A largely helical protein surface poses a problem of mixed chemistry: its hydrophobic side chains lie among charged ones, and a partner that covers the former must compensate the latter for any water it displaces. The site considered here belongs to a putative bacterial pterin-4-alpha-carbinolamine dehydratase, and the binder is a nanobody. All structures and binding outcomes below are computed, not measured.

Target sequence: MATFTETQINEHLAGLEGWTTDGVAIEKRFEFDDFKAAFDFMATAAPKIDALDHHPEWTNVYNRVDVRLSSHDVGGVTERDLELAGILDRIATAQ

Starting nanobody: QVQLVESGGGLVQSGDSLRLSCTASGRISSIIAMGWYRQAPGKRRELVADIWRDGDTLYADSVKGRFTISRDNTKDTVYLQMNSLKPEDTAVYYCNALLGYFGRQYWGKGTQVTVSS

Predicted starting complex, target first:
Amino acid sequence: MATFTETQINEHLAGLEGWTTDGVAIEKRFEFDDFKAAFDFMATAAPKIDALDHHPEWTNVYNRVDVRLSSHDVGGVTERDLELAGILDRIATAQ
Amino acid sequence: QVQLVESGGGLVQSGDSLRLSCTASGRISSIIAMGWYRQAPGKRRELVADIWRDGDTLYADSVKGRFTISRDNTKDTVYLQMNSLKPEDTAVYYCNALLGYFGRQYWGKGTQVTVSS
């Protein structure tokens, strides 16, 4: 699976909301009303992440979940990272 | 390319029911979720109901207990049964499909639901 250049990543991110890139990963901060909503987001996402077999680097502090997606086996951003970004965005909308 | 066609909208009275349907066609090889969003004038588009390939459903709090989403996998079609409609449910309802590939979403053109008091 080939990695995307930073230009290609930005072209793909134009179809997504709130994601940024440093050329080797894509990142987004999700903010919720409170801790329970943030935790419910992560808990709802977990089985879908496992089914995809592509796990994020993420950190929860109170109402925030900071997400970083990268394909470590190939050292960059792949279509699997973008797929997971779409999944997380959709789940966050439901909270 | 994926195309989504909604049907079932209309004008109804408070307390009535409507059933929306949305059929996906085209390159639908890996739809992982389908659902309904709505947008009322002057408001942001919001999720109404979602159904995932694994069978999970998600609902907005404002419609829980009144709306039911379901799916016919053999027809790539989702349905939204809307019961006990309220004037606050008045909006354009959009079908949306999330494909696994590149996190792409596809939107229908929308169908108007108007609930008079």

Numbering is sequential along each chain and follows no antibody scheme. Each trial mutates the parent sequence, meaning the best nanobody so far.

At the start, the target's Arg90 is surrounded by the binder's Ala33 in CDR1, Asp50 and Trp52 in CDR2, and Asn96 and Leu98 in CDR3. The binder's Asp54 and Asp56 form salt bridges with target Lys48, while its Phe102 lies against target Phe4, His12 and Glu79.

The predicted effect of the first trial, glutamate in place of Leu98, is weaker binding. Leucine rests on the target's Gly86, Ile87 and Arg90. Glutamate gains a salt bridge to Arg90 but leaves Ile87, and binder Asn96 loses its backbone hydrogen bond to the arginine. The ion pair apparently fails to repay these losses.

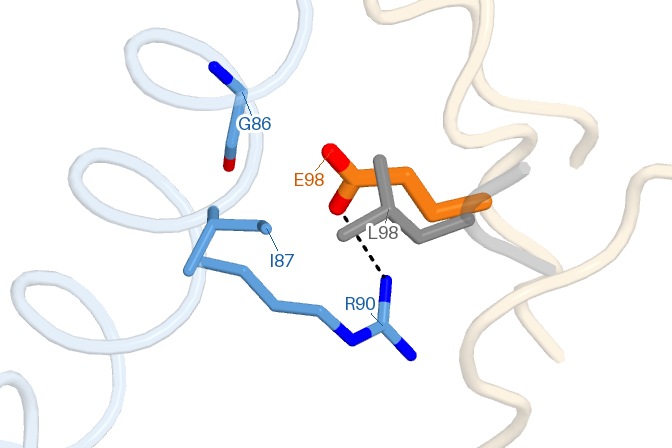
Glutamate in place of Leu98 beside target Gly86, Ile87 and Arg90, with the old side chain gray, the new one orange and target residues blue. Here and below, any dashes link polar atoms that lie close in one sampled model; some don't hold up in repeat predictions, and the text doesn't count them.

With leucine in place of Asn96 and isoleucine in place of Tyr101, both in CDR3, the prediction is far worse than for the parent sequence. Asn96 had hydrogen-bonded to target Arg90, and Tyr101 had leaned on target Glu79. The variant has no reliable binding geometry; lost polar bonding is plausible, but neither mutation is isolated.

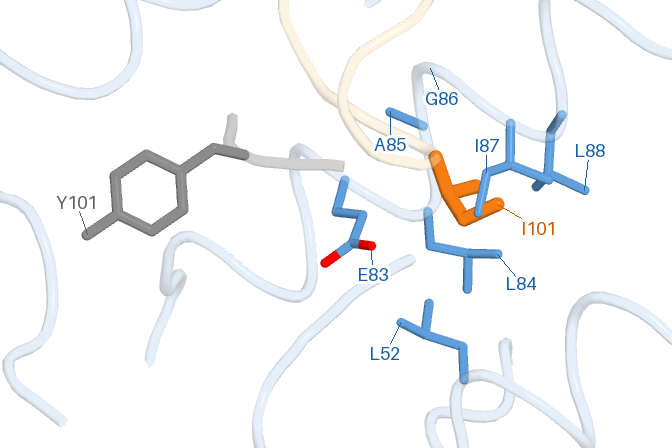
Isoleucine in place of Tyr101, overlaid on the parent's pose near target Glu83, Gly86 and Ile87.

Against the target, aspartate in place of Ala33 with phenylalanine in place of Trp52 makes for a far worse predicted binder. Both original residues touch target Arg90, and the variant cannot be placed with confidence. A crowded carboxylate or the smaller ring could be responsible.

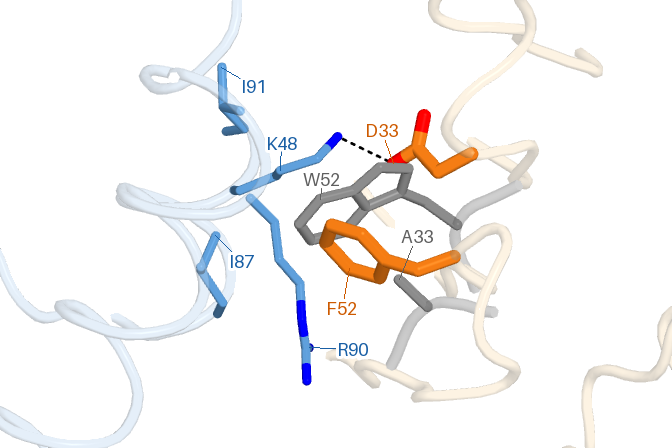
Phenylalanine in place of Trp52 and aspartate in place of Ala33, with target Lys48, Ile87, Arg90 and Ile91.

For aspartate in place of Trp52, expected affinity declines steeply. The indole spans the target's Lys48, Ile87, Arg90 and Ile91, whereas aspartate yields no dependable complex. Despite its positive charges, this patch seems to need broad nonpolar cover, which suits the hydrocarbon stems of lysine and arginine.

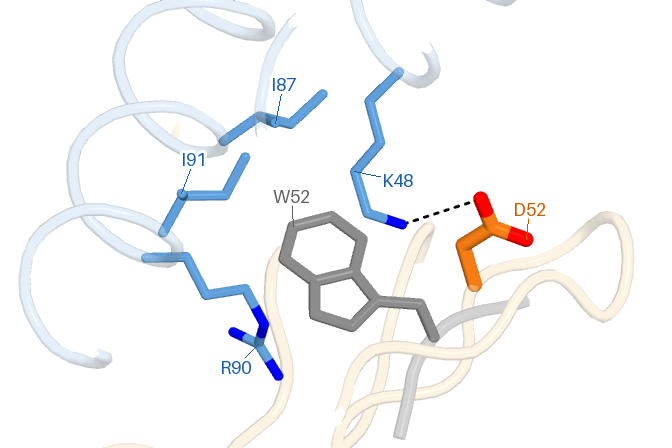
Aspartate in place of Trp52, with target Lys48, Ile87, Arg90 and Ile91.

Computed against the parent sequence, tyrosine in place of Trp52 is negative for binding. Tyrosine keeps target Lys48 and Ile87 but misses Arg90 and Ile91. Binder Leu58 picks up target Ile91, but binder Asp54 loses its salt bridge, among other shifts. A single ring appears to replace only part of the indole.

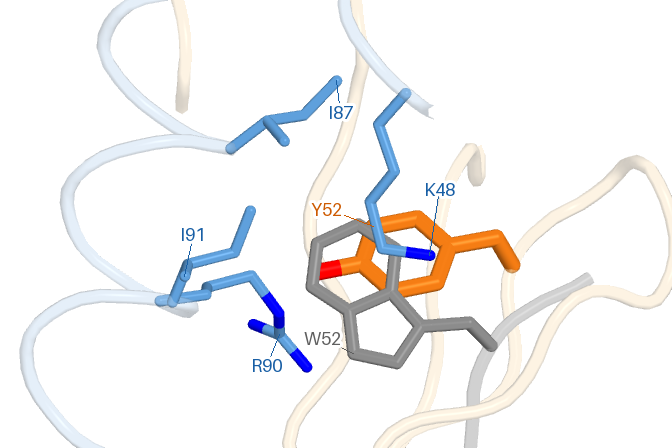
Tyrosine in place of Trp52, with target Lys48, Ile87, Arg90 and Ile91.

Asparagine in place of Gly35 in CDR1, with arginine in place of Leu58 in CDR2, is predicted to weaken binding. Position 58 shifts from target Ala94 to Ile91. Asn35 gains a hydrogen bond to target Arg90, which loses its contact with binder Ala33 and its backbone bond with binder Asn96. A new partner may simply displace existing ones.

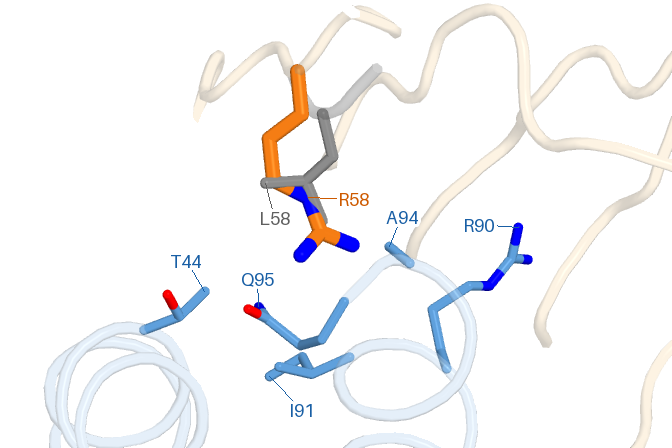
Arginine in place of Leu58, near target Thr44, Ile91 and Ala94.

Serine in place of Gly100, in CDR3, is modelled as better than the parent sequence. Glycine only grazes target Glu83, while serine settles against it, although binder Tyr101 eases away from target Glu79. A small polar side chain may fill a gap or steady the loop. The mutation is carried forward.

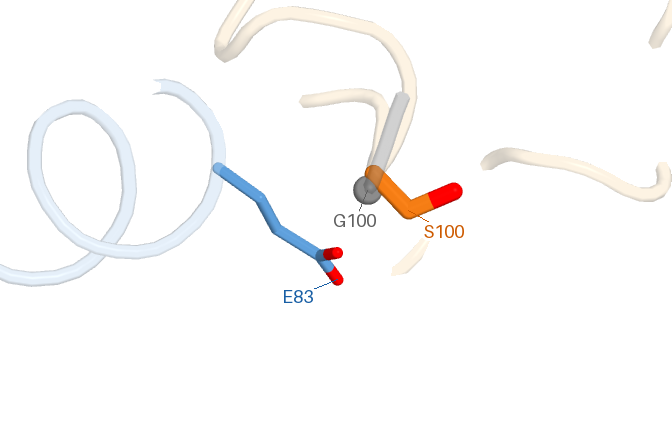
Serine in place of Gly100, beside target Glu83.

Arginine in place of Met34, serine in place of Asp50, tryptophan in place of Tyr101 and tyrosine in place of Gly103 together make for a far worse predicted binder. The nanobody docks differently, and none of these positions, spread over all three CDRs, holds a stable contact. The salt bridge from Asp50 to target Arg90 is gone, but no single cause can be assigned.

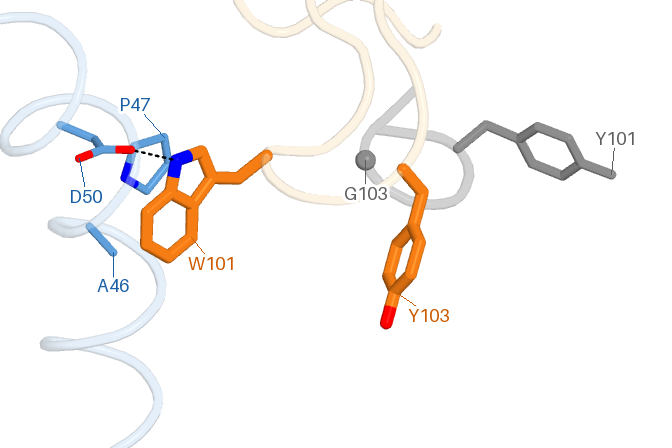
Tyrosine in place of Gly103 and tryptophan in place of Tyr101, with the parent overlaid on the new pose near target Ala46, Pro47 and Asp50.

For tryptophan in place of Ser100, expected affinity declines. Both residues lie against target Glu83, and binder Leu58 even gains target Thr44, so the contacts do not explain the result.

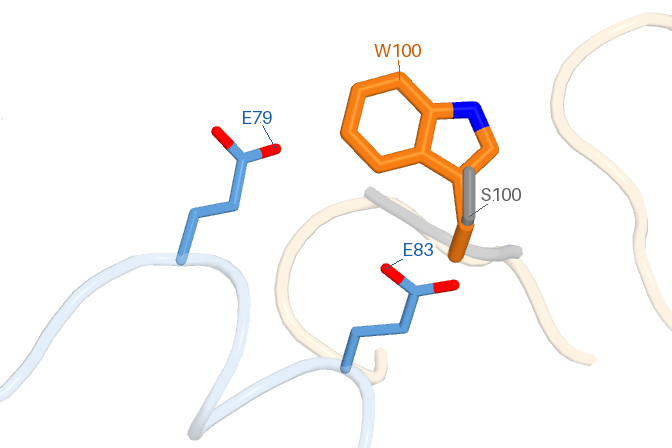
Tryptophan in place of Ser100, with target Glu79 and Glu83.

Phenylalanine in place of Ile32 in CDR1 is next combined with three CDR3 mutations: leucine in place of Ala97, histidine in place of Leu98 and aspartate in place of Ser100. The computed outcome is negative for binding. Position 32 keeps target Ile87, Leu97 finds no lasting partner, and His98 retains only target Arg90. Asp100 leaves target Glu83, possibly through charge repulsion, though the individual effects cannot be separated.

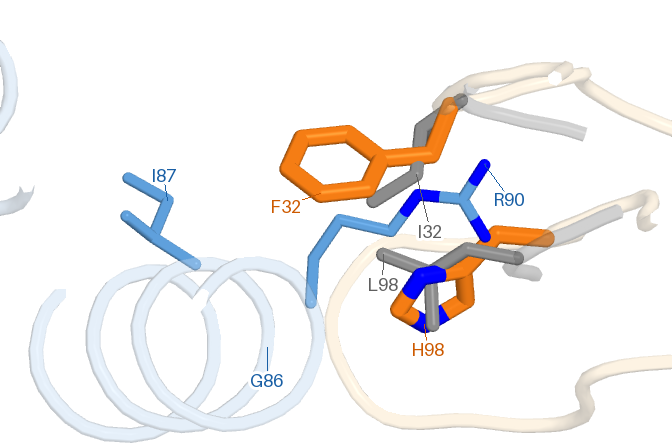
Histidine in place of Leu98 and phenylalanine in place of Ile32, with the parent overlaid on the new pose near target Gly86, Ile87 and Arg90.

The expected effect of leucine in place of Gly103 is much weaker binding. This CDR3 glycine skims the target's Leu16, Leu82, Glu83 and Gly86, and with leucine no credible complex emerges. There may be no room for a side chain, or the loop may need glycine's backbone freedom.

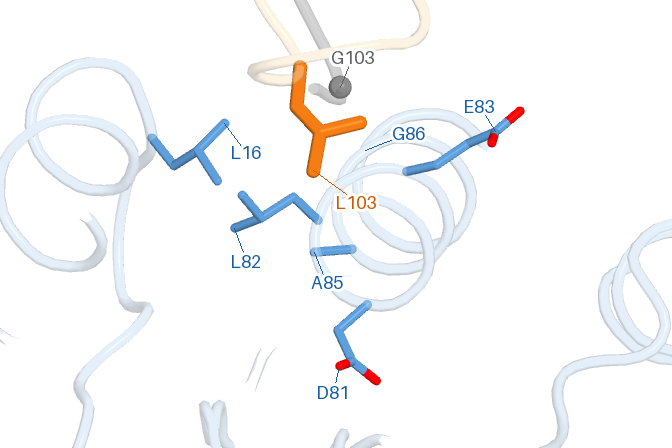
Leucine in place of Gly103, near target Leu16, Leu82, Glu83 and Gly86.

Isoleucine in place of Leu98 is modelled as worse than the parent sequence. It keeps target Gly86 and Arg90 but, like glutamate and histidine, loses Ile87. New contacts from binder Ile32 to target Glu83 and binder Tyr37 to target Thr93 do not compensate. Since leucine and isoleucine are isomers, shape seems to matter as well as hydrophobicity.

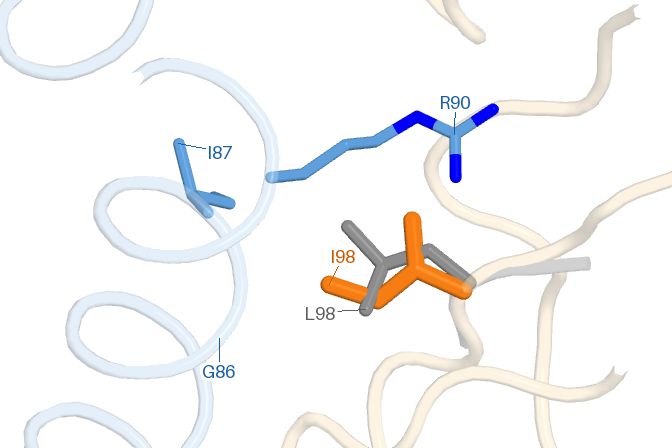
Isoleucine in place of Leu98, with target Gly86, Ile87 and Arg90.

Against the target, glutamine in place of Leu58 with tyrosine in place of Leu98 makes for a far worse predicted binder. The leucines had covered target Ala94 and the helix around Gly86, respectively; the variant's placement is uncertain. Tyrosine may be too bulky, though glutamine could also contribute.

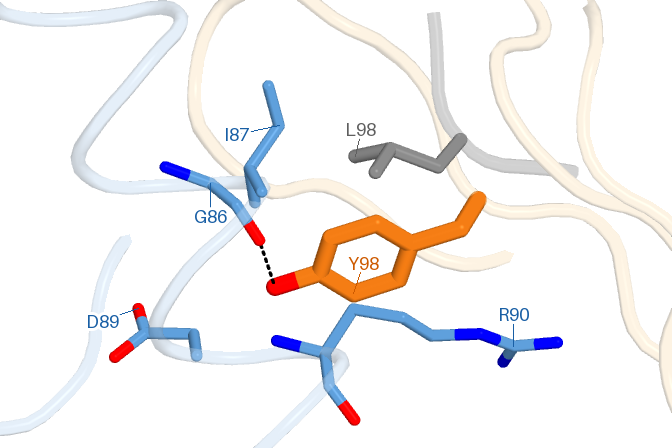
Tyrosine in place of Leu98, with target Gly86, Ile87, Asp89 and Arg90.

For asparagine in place of Asp50 with lysine in place of Ser100, expected affinity improves. Asn50 stays against target Arg90, exchanging the salt bridge for a hydrogen bond, and binder Leu58 gains target Ile91. Lys100 touches target Glu83 more lightly than serine does. The amide may cost less to bury, or lysine may attract the glutamate from a distance. Both mutations enter the parent sequence.

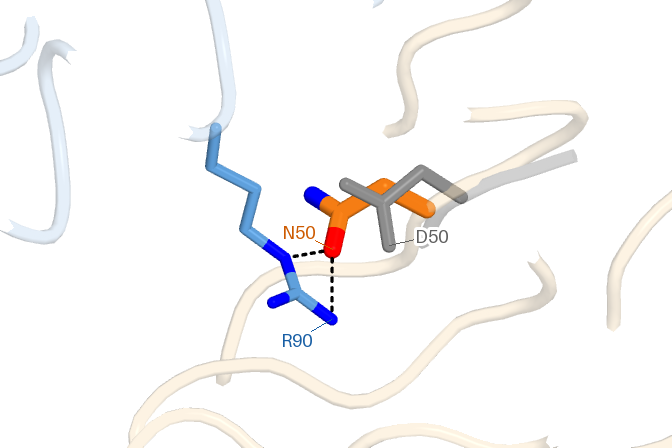
Asparagine in place of Asp50, beside target Arg90.

Computed together, lysine in place of Ile32, asparagine in place of Gly35, histidine in place of Asn96 and arginine in place of Tyr101 are strongly negative for binding. They replace partners of the target's Ile87, Arg90 and Glu79 at once, and no trustworthy structure remains to show which matters most.

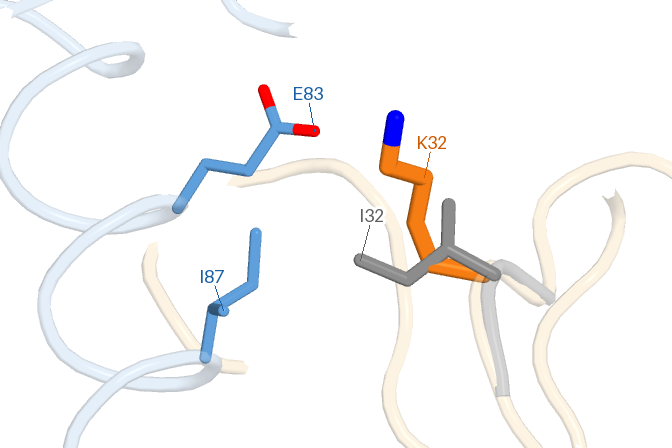
Lysine in place of Ile32, overlaid on the parent's pose near target Glu83 and Ile87.

Phenylalanine in place of Leu58, serine in place of Lys100, glutamate in place of Tyr101 and tyrosine in place of Phe102 are together predicted to strengthen binding. Tyr102 keeps target Phe4, His12 and Glu79 and adds Leu82. Ser100 again fits against target Glu83, and the binder's framework Tyr37 gains a hydrogen bond to target Arg90.

There are losses too. Phe58 holds target Ala94 but not Ile91, Glu101 scarcely reaches target Glu79, and binder Leu98 leaves target Ile87. Target Arg90 gives up binder Ala33 and the backbone bond with binder Asn96. These contacts are evidently dispensable in this setting. No one mutation can be credited, and all four are kept.

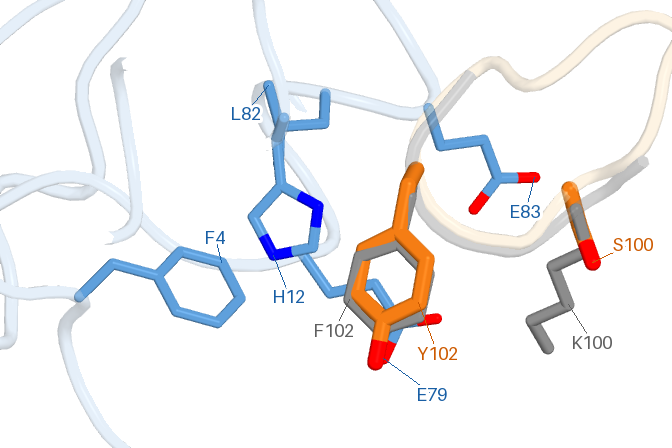
Tyrosine in place of Phe102 and serine in place of Lys100, with target Phe4, His12, Glu79, Leu82 and Glu83.

With glutamate in place of Asp54, valine in place of Asn96, lysine in place of Tyr102 and glutamine in place of Gly103, the prediction is far worse than for the parent sequence. The original residues engage target Lys48, Arg90 and the patch around Leu82, and the variant has no well-defined binding mode. Losing Gly103 might suffice, judging from leucine there, but the others may share the cause.

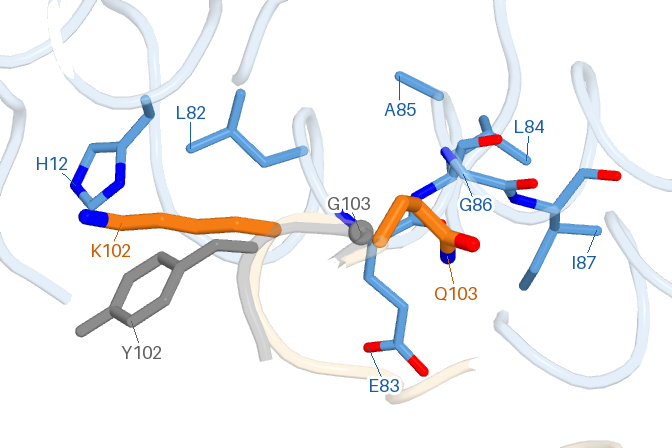
Lysine in place of Tyr102 and glutamine in place of Gly103, overlaid on the parent's pose near target His12, Leu82, Glu83 and Gly86.

The best design overall therefore carries Asn50, Phe58, Ser100, Glu101 and Tyr102. Its interface is modelled with confidence, and it is predicted to bind far better than the starting nanobody.

Final sequence: QVQLVESGGGLVQSGDSLRLSCTASGRISSIIAMGWYRQAPGKRRELVANIWRDGDTFYADSVKGRFTISRDNTKDTVYLQMNSLKPEDTAVYYCNALLSEYGRQYWGKGTQVTVSS

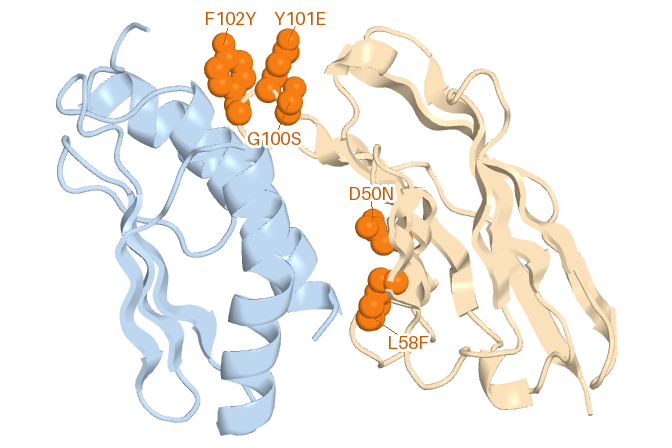
The final complex, with the target pale blue, the binder pale orange and side chains that differ from the start as orange spheres.

The predictions favor a binder that surrounds the target's Arg90 with both nonpolar surface and neutral hydrogen-bonding groups: tryptophan at binder position 52, leucine at 98, asparagines at 50 and 96, and tyrosine at 37. Around this center, the binder's Asp54 and Asp56 pair with target Lys48, while its hydrophobic Ile32, Leu47 and Phe58 cover target Ile87, Thr93 and Ala94. In CDR3, the favored arrangement is a small polar residue at 100, an aromatic ring at 102 against target Phe4 and His12, and glycine at 103.

The same predictions argue against shrinking the binder's Trp52, reshaping or charging Leu98, placing a large ring at 100, or adding bulk at 103. They also counsel against adding a polar bond to the target's Arg90 at the expense of the close fit around it.